# Reading an antibody interface on ThiS

The last residue of ThiS is a glycine, and this bacterial sulfur carrier protein carries its sulfur there. ThiS was our target, and the binder was an antibody Fv.

Target sequence: MVLHINGEARELPLEAASVRELLEHLDLGSKLILVELNREAVDRSSFDEVVVRDGDAIELVQFVGGG

Starting binder: VH: QVQLQQSGPRLVRPSQTLSLTCAISGDSITNIAISLSWIRQSPSRGLEWLGRTLYFKKFYNDYAVSVKSRITVNPDTSRNQFTLQLNSVTPEDTALYYCARILLKLEDDEDDYEDYWGQGTLVTVSS VL: QSALTQPASVSGSPGQSITISCTGTSSDIGRYDSVNWYQQHPDKAPKVLLYEVSERPSGVSSRFSGSKSGNTASLTISGLQAEDQADYHCSSYADSDETVFGGGTKLTVL

A model of the two together, with the target as the first chain:
């Protein structure tokens, strides 16, 4: 599938993935990430359930320092 | 140049609402990648994180499970401040309360990590 | 009760190295590379010493280093100095979307 991640097209060898599976594929599974999918915020509690598909636009921002 | 100034009462009665304000100067609370937190400290519990509001295109709020039913953290962009409200307080809520601002690391790693803390407010919950 | 376990106190002599542990679970330290360490001197607010397990902010001495293995993070202070005498706190992000702190460790430099 092709996703638009932070405004850049990326080809991934997946047909569909949950947000959590996507983050794991991007080597971000242990990082704190804020996610918007198609301009809608994705709660972290929904990362296993929300699915990304071909053509989706995703914004990822790493959250650092958990104070 | 960033400074956090706390204000609010030092004595609160049991069952009332504790309200504290943290005013920020030297930066906007809607500047990118900012996390704004309330943290308290007591001799018996050490540091205890209570909650945060963080801005990325909109405000996201997270709360500690132990206080989630009683807590609200509110950003106020017009006054460049954020508040803590803790309902139904007991003497166990007696603590030194801090607000803190923590820079979120941006995708390109250009910003250095910095933390800014308010001066602390000692709040006593007593009859 | 703190969510992360730290020793209550540690001591060392000037010039020695010491290590402070911070133990959590697979739902916090074991899952996220989000461990922060804070130094706190008496009557002062805490200050970030390390973030993301091992990263040093500008101005923090390379005598301070961090690591983790499994569910346990470690802060190592080499070449102990008198001004290192302080309280040290660890924190981590957790699956509940909260930040959790350790109970704190009092370091005494003898």
């Amino acid at each position: 599938m092709v996703l638009h991640i932070n405004g850049e097209a990326r080809e991934l060898p997946l047909e569909a993935a949950s947000v959590r599976e996507l983050l794991e594929h991007l080597d971000l599974g242990s990082k704190l990430i804020l996610v918007e999918l198609n301009r809608e915020a994705v709660d972290r509690s929904s990362f296993d359930e929300v699915v990304v598909r071909d053509g989706d636009a995703i914004e990822l921002v790493q959250f650092v320092g958990g104070g | 140049q960033v400074q956090l100034q706390q204000s609010g009462p030092r004595l609160v009665r049991p069952s009332q609402t504790l309200s504290l304000t943290c005013a920020i100067s030297g930066d906007s609370i809607t500047n990118i990648a900012i996390s704004l937190s309330w943290i308290r400290q007591s001799p018996s519990r050490g540091l205890e994180w209570l909650g945060r509001t963080l801005y990325f295109k909109k405000f996201y709020n997270d709360y500690a499970v132990s206080v989630k039913s009683r807590i609200t953290v509110n950003p106020d962009t017009s006054r460049n401040q954020f508040t803590l409200q803790l309902n139904s307080v007991t003497p166990e809520d007696t603590a030194l309360y801090y607000c803190a601002r923590i820079l979120l690391k941006l995708e390109d790693d250009e910003d250095d990590y910095e933390d800014y803390w308010g001066q602390g407010t000692l709040v006593t919950v007593s009859s | 009760q703190s969510a992360l376990t730290q020793p209550a106190s540690v001591s060392g002599s000037p010039g020695q190295s010491i290590t402070i542990s911070c133990t959590g679970t697979s739902s916090d330290i074991g899952r996220y590379d989000s461990v922060n360490w804070y130094q706190q001197h008496p009557d002062k607010a805490p200050k970030v010493l390390l973030y993301e397990v091992s990263e040093r902010p500008s101005g923090v001495s390379s005598r301070f280093s961090g690591s983790k293995s499994g569910n346990t993070a470690s802060l190592t202070i080499s070449g102990l100095q008198a001004e290192d005498q302080a309280d040290y706190h660890c924190s981590s992000y957790a699956d509940s979307d909260e930040t959790v702190f350790g109970g704190g460790t009092k370091l005494t430099v003898l």

Every structure and outcome here was computed, and none was confirmed by experiment. Numbering runs sequentially along each chain, without an antibody scheme.

At the start, the heavy chain met the target's Leu34, Ala41, Val61 and terminal Gly67, the light chain met its Leu32 and Arg44, and both touched its Phe63 and Val64. Each round mutated the best design so far, the parent sequence.

## Heavy-chain p.Tyr60Phe

As for p.Tyr60Phe, the binder was predicted to bind more tightly. Tyrosine had rested on target Ala41; phenylalanine reached Asp43 as well, and nearby heavy-chain Phe56 spread onto target Val35 and Glu36. Shedding the hydroxyl may have let this loop settle closer. The mutation was kept.

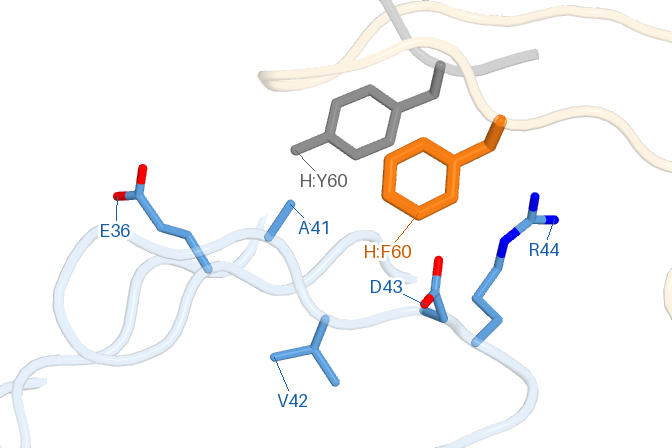
Heavy-chain p.Tyr60Phe, old side chain gray and new orange, with target Ala41, Val42 and Asp43 in blue. Dashes in these pictures mark polar contacts in a single prediction; the text counts only contacts that most of the models share.

## Light-chain p.Arg31Gly + p.Ser34Met + p.Asn36His

With these mutations, the modelled binder held the target less firmly. Methionine and histidine added contacts along the target's glycine tail, but removing the arginine cost a salt bridge to target Glu24, and light-chain Tyr32 left target Leu32. The losses may have outweighed the gains, though no single mutation could be blamed.

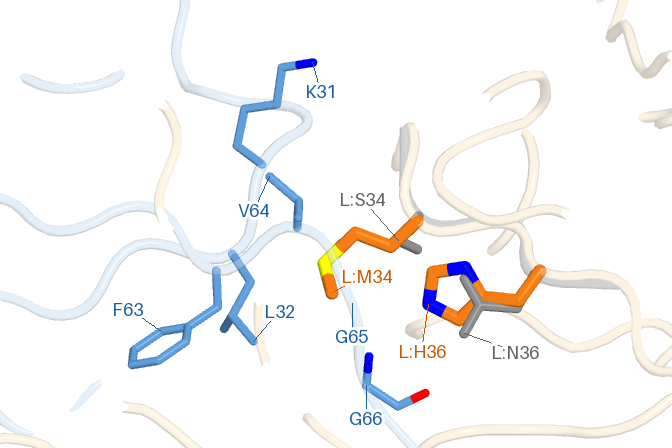
Light-chain p.Ser34Met + p.Asn36His beside target Leu32, Gly65 and Gly66.

## Heavy-chain p.Leu104Ile

In the p.Leu104Ile mutant, predicted binding was preserved. Both isomers lay against target Phe63, suggesting that the ring accepted either hydrophobic shape. The parent sequence stayed.

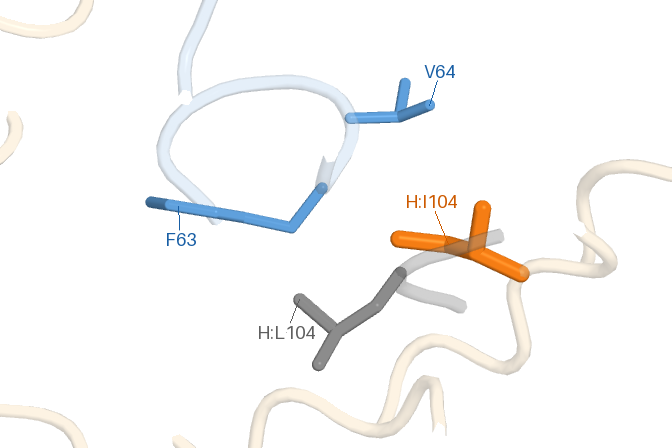
Heavy-chain p.Leu104Ile near target Phe63 and Val64, with the old binder laid onto the new pose.

## Heavy-chain p.Phe56Tyr + p.Leu103Phe + p.Tyr113Asp

This trio, compared with the parent sequence, was predicted to reduce affinity. Tyrosine at 56 kept target Leu34 and Val61 but lost Val35 and Glu36. Position 103 still only grazed target Val64, while aspartate at 113 gave up packing against target Val64 and Gly65. Thinner packing was a plausible cause.

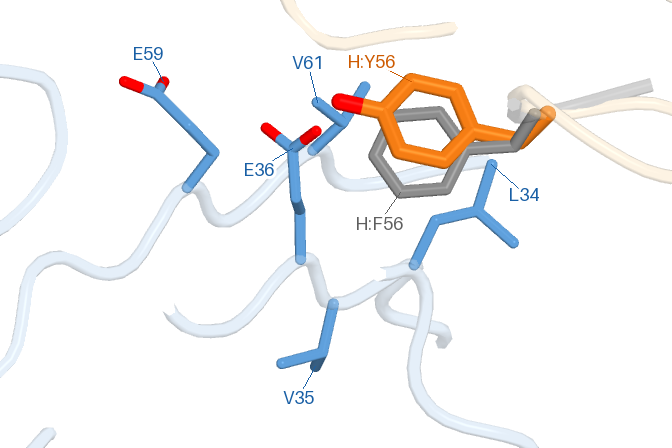
Heavy-chain p.Phe56Tyr with target Leu34, Val35, Glu36 and Val61.

## Heavy-chain p.Leu104Ile + p.Lys105Val + p.Tyr113Asp

As for this combination, it was expected to bind much like the parent sequence, which stayed. Positions 104 and 113 lost steady contact, but valine at 105 settled against target Val64, and the target's tail gained contacts elsewhere. So heavy-chain Tyr113 was replaceable here, perhaps through compensation.

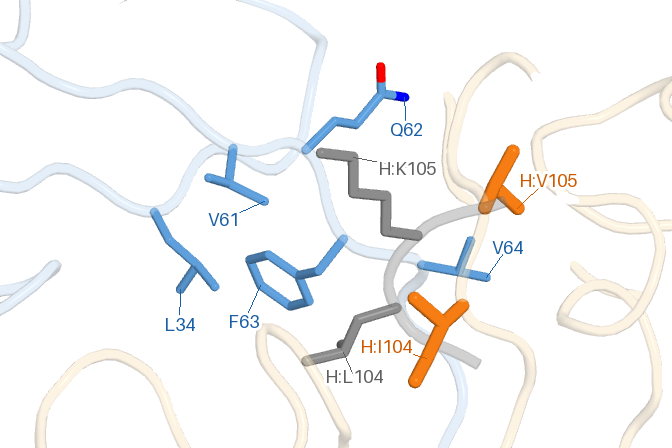
Heavy-chain p.Leu104Ile + p.Lys105Val near target Val61, Phe63 and Val64.

## Heavy-chain p.Leu54Trp

With p.Leu54Trp, the binder was predicted to hold the target less firmly. Tryptophan touched target Leu34 just as leucine had, while salt bridges from heavy-chain Asp62 to target Arg44 and light-chain Arg31 to target Glu24 disappeared. The larger ring may have shifted the fit without finding new partners itself.

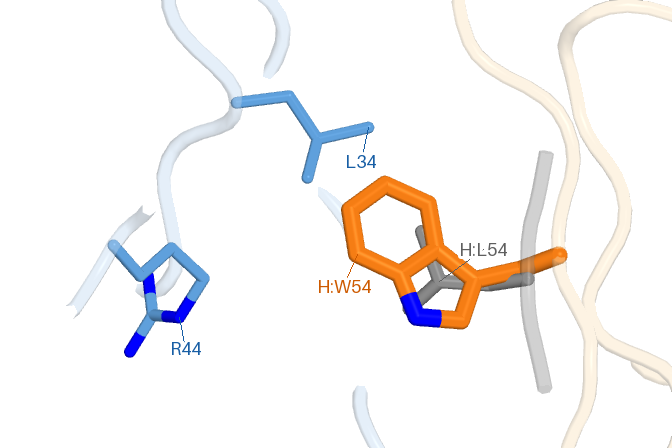
Heavy-chain p.Leu54Trp with target Leu34 and Arg44.

## Heavy-chain p.Leu103Val

In the p.Leu103Val mutant, computed binding was enhanced. Leucine had merely brushed target Val64, and valine made no steady contact. Yet heavy-chain Ser37 and Trp49 now pressed against target Gly67, and heavy-chain Leu54 against target Phe63, so the benefit was probably indirect. Valine was carried forward.

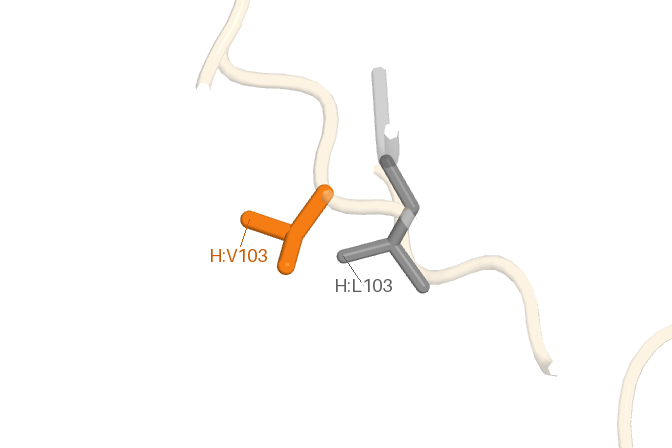
Heavy-chain p.Leu103Val, with no target residue close enough to draw.

## Heavy-chain p.Ser37Asp + p.Leu54Asp + light-chain p.Ser34Arg

This set was predicted to reduce affinity sharply relative to the parent sequence. No reliable pose emerged, so we had only the old contacts to go on. Heavy-chain Ser37 had hydrogen-bonded to target Gly67, where aspartate might repel the terminal carboxylate. The other new charges replaced residues lying against the target's hydrophobic Leu32, Leu34 and Phe63.

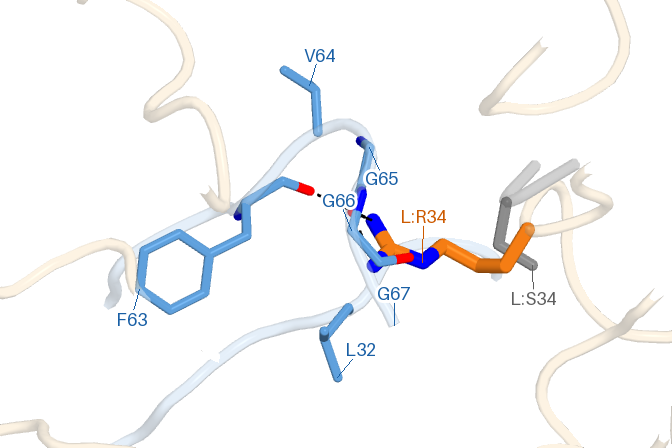
Light-chain p.Ser34Arg with target Leu32 and Phe63 through Gly67.

## Light-chain p.Asp95Ile

As for p.Asp95Ile, the modelled binder bound more tightly. Neither residue had steady contact with the target. Elsewhere, light-chain Tyr32 gained target Ser30, and heavy-chain Lys58 lost a salt bridge to target Asp43. These contacts did not explain the gain, but isoleucine joined the parent sequence.

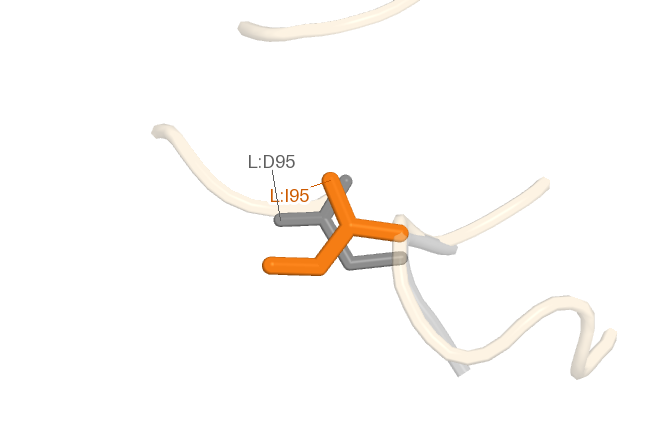
Light-chain p.Asp95Ile, with no target residue within drawing range.

## Light-chain p.Asn36Tyr

With p.Asn36Tyr, the binder was predicted to hold the target about as firmly. Asparagine had skimmed target Val64, Gly65 and Gly66; tyrosine covered them and hydrogen-bonded to the Gly66 backbone. However, other contacts with target Gln62, Phe63 and Val64 fell away. It looked like an even trade and was not kept.

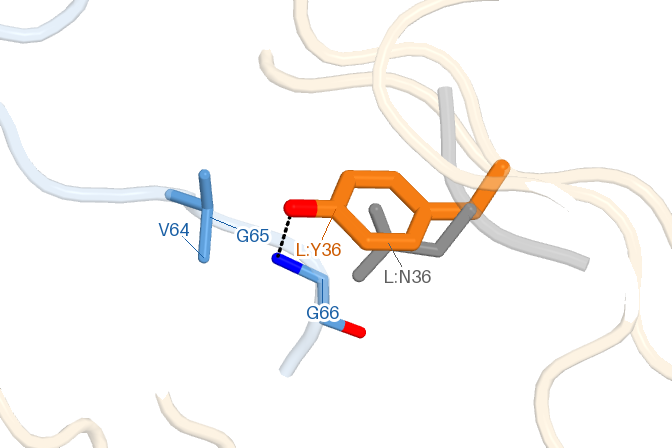
Light-chain p.Asn36Tyr alongside target Val64, Gly65 and Gly66.

## Heavy-chain p.Ile34Tyr + p.Lys105Leu + light-chain p.Asp97Asn

In this mutant, predicted binding was enhanced. Heavy-chain position 34 made no steady contact either way. At 105, lysine's glancing touches gave way to leucine seated against target Val61 and Phe63, a natural hydrophobic match. Light-chain Asn97 lay against target Arg44 and hydrogen-bonded to its backbone, where aspartate had hardly engaged. All were carried forward, with the credit undivided by this round.

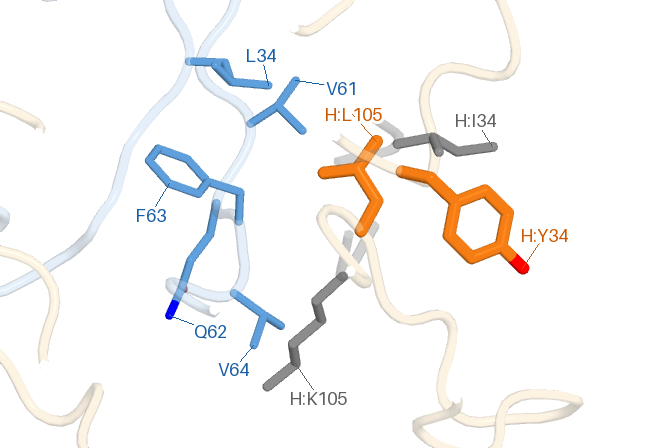
Heavy-chain p.Lys105Leu + p.Ile34Tyr, shown with target Val61 and Phe63.

## Heavy-chain p.Phe60Asn

Compared with the parent sequence, p.Phe60Asn was predicted to reduce affinity. Phenylalanine had covered target Ala41, Val42 and Asp43, whereas asparagine only brushed Ala41 and Arg44. Taken with the earlier tyrosine, this suggested a preference for a broad, nonpolar ring.

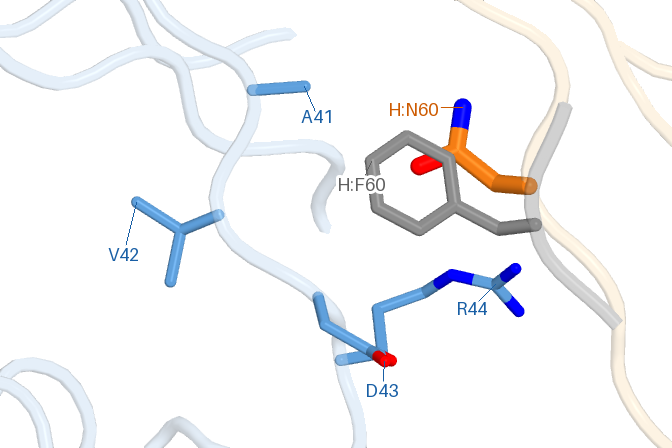
Heavy-chain p.Phe60Asn beside target Ala41 through Arg44.

## Light-chain p.Tyr93Asp + p.Asn97Ile + p.Thr99Pro

As for these mutations, the binder was expected to bind far more loosely, and its pose was uncertain. The old tyrosine and asparagine had hydrogen-bonded to target Arg44, and the threonine to the backbone of target Gly66. Replacing them together, and losing the ring against target Leu32 and Phe63, probably dismantled this loop's hold.

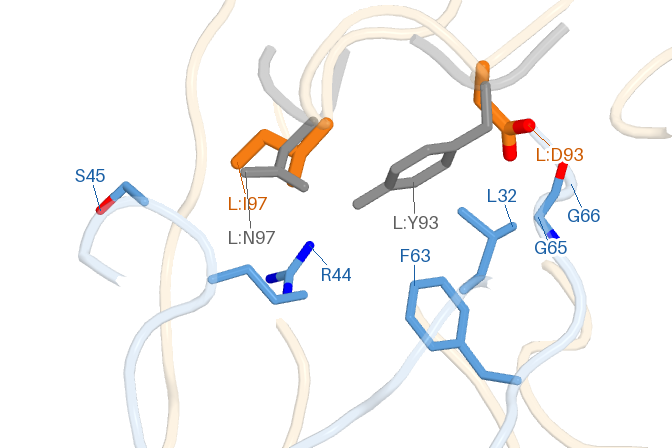
Light-chain p.Tyr93Asp + p.Asn97Ile laid onto the earlier design's pose, near target Leu32, Arg44 and Phe63.

## Light-chain p.Asn97Asp

With p.Asn97Asp, the modelled binder held the target less firmly. This reversion isolated one of the mutations adopted together. Aspartate formed a salt bridge with target Arg44 but surrendered asparagine's packing and backbone hydrogen bond. Apparently the neutral amide's fit was worth more than the opposite charge.

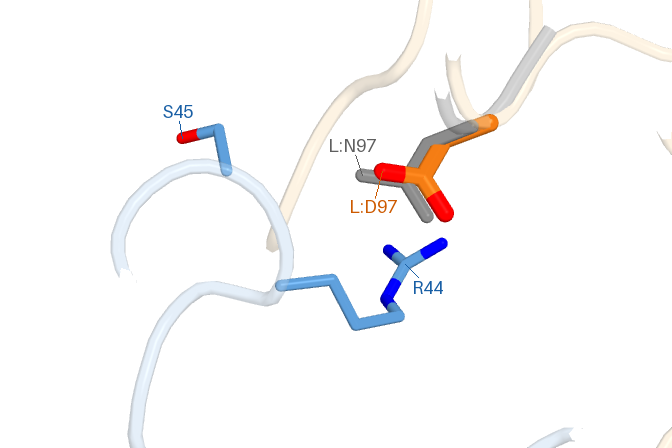
Light-chain p.Asn97Asp with target Arg44 and Ser45.

## Light-chain p.Tyr93Phe

In the p.Tyr93Phe mutant, computed binding was diminished. The ring still met target Leu32, Phe63 and Gly65, but the hydrogen bond to target Arg44 vanished, and light-chain Asn97 moved its own bond off that arginine's backbone. The substitution that had helped at heavy-chain position 60 hurt here, presumably because this hydroxyl had a partner.

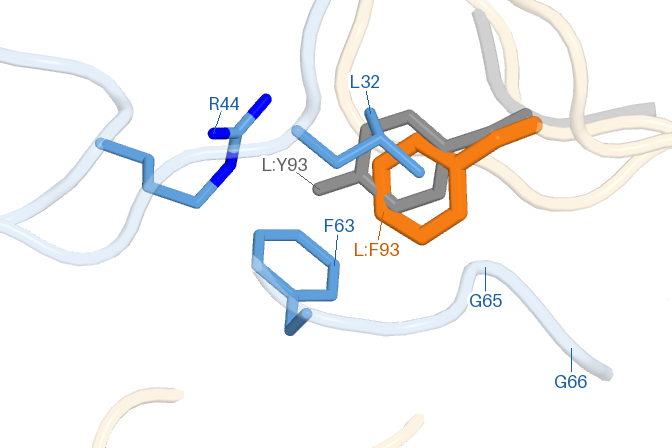
Light-chain p.Tyr93Phe among target Leu32, Arg44 and Phe63.

## Heavy-chain p.Lys57Tyr + p.Tyr113Trp + light-chain p.Ser34Tyr

This set, compared with the parent sequence, was predicted to reduce affinity greatly. Light-chain Tyr34 made extensive contact around target Leu32 and the tail, which serine had only grazed, and heavy-chain position 113 shifted from target Val64 to Gly65. But heavy-chain position 57 lost its salt bridge to target Glu36, and heavy-chain Trp49 lost target Gly67. The added bulk may have displaced the tail.

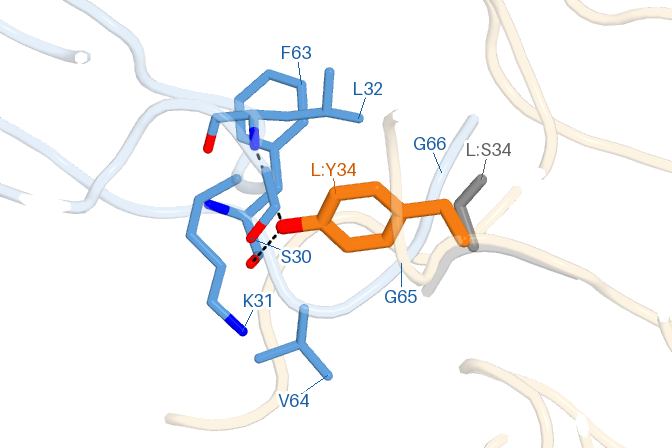
Light-chain p.Ser34Tyr with target Lys31, Leu32 and Phe63 through Gly66.

## Heavy-chain p.Leu105Ile + p.Tyr113His + light-chain p.Glu52Gln

As for this combination, the binder was predicted to bind more loosely. Isoleucine kept target Val61 but lost Phe63, histidine scarcely reached target Val64, and glutamine met that valine as glutamate had. Reduced hydrophobic coverage was a likely cause, though the mutations were not separated.

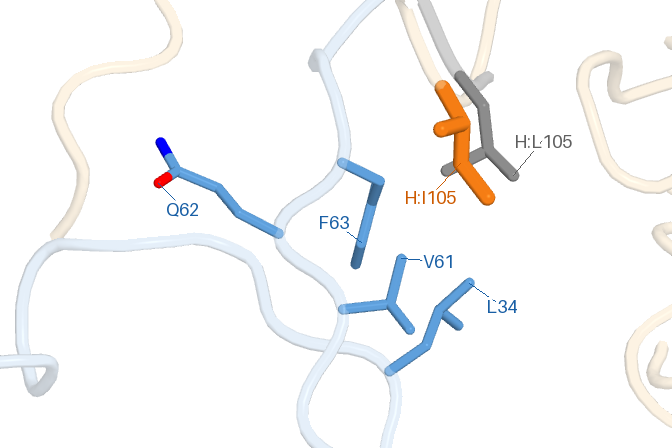
Heavy-chain p.Leu105Ile near target Leu34, Val61 and Phe63.

## What ThiS asked of a binder

The best design carried heavy-chain p.Ile34Tyr + p.Tyr60Phe + p.Leu103Val + p.Lys105Leu and light-chain p.Asp95Ile + p.Asp97Asn. Its predicted binding was far better than at the start, and its interface was modelled with confidence.

Final binder: VH: QVQLQQSGPRLVRPSQTLSLTCAISGDSITNIAYSLSWIRQSPSRGLEWLGRTLYFKKFFNDYAVSVKSRITVNPDTSRNQFTLQLNSVTPEDTALYYCARIVLLLEDDEDDYEDYWGQGTLVTVSS VL: QSALTQPASVSGSPGQSITISCTGTSSDIGRYDSVNWYQQHPDKAPKVLLYEVSERPSGVSSRFSGSKSGNTASLTISGLQAEDQADYHCSSYAISNETVFGGGTKLTVL

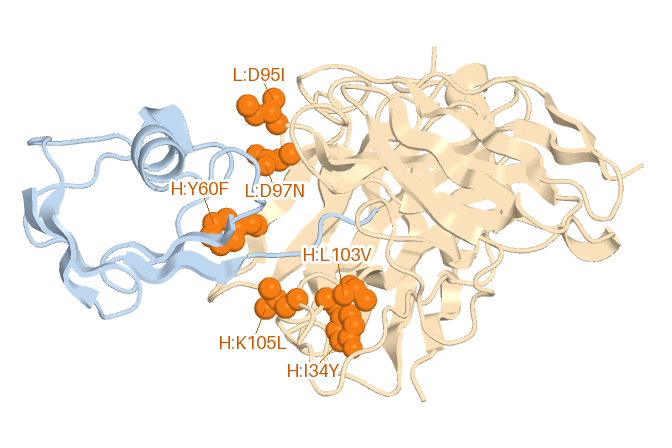
The whole final complex, target pale blue and binder pale orange, with side chains that differ from the start as orange spheres.

The predictions favored nonpolar coverage from the heavy chain: Phe60 over target Ala41 to Asp43, leucine or isoleucine at 104 against target Phe63 and, on evidence from combined mutations, Phe56 and Leu105 around target Val61. At target Arg44 they favored neutral hydrogen-bonding partners, light-chain Tyr93 and Asn97. Away from direct contact, they preferred heavy-chain Val103 and light-chain Ile95.

The favored design also held the backbone of the target's glycine tail through heavy-chain Ser37 and Trp49 and light-chain Thr99, and paired heavy-chain Lys57 with target Glu36.

The predictions argued against tryptophan at heavy-chain 54, asparagine at heavy-chain 60, phenylalanine at light-chain 93 and aspartate at light-chain 97. Most strongly, they disfavored combinations that brought new charges onto the target's hydrophobic patch, or added bulk beside its tail at the expense of the hold on its last glycine.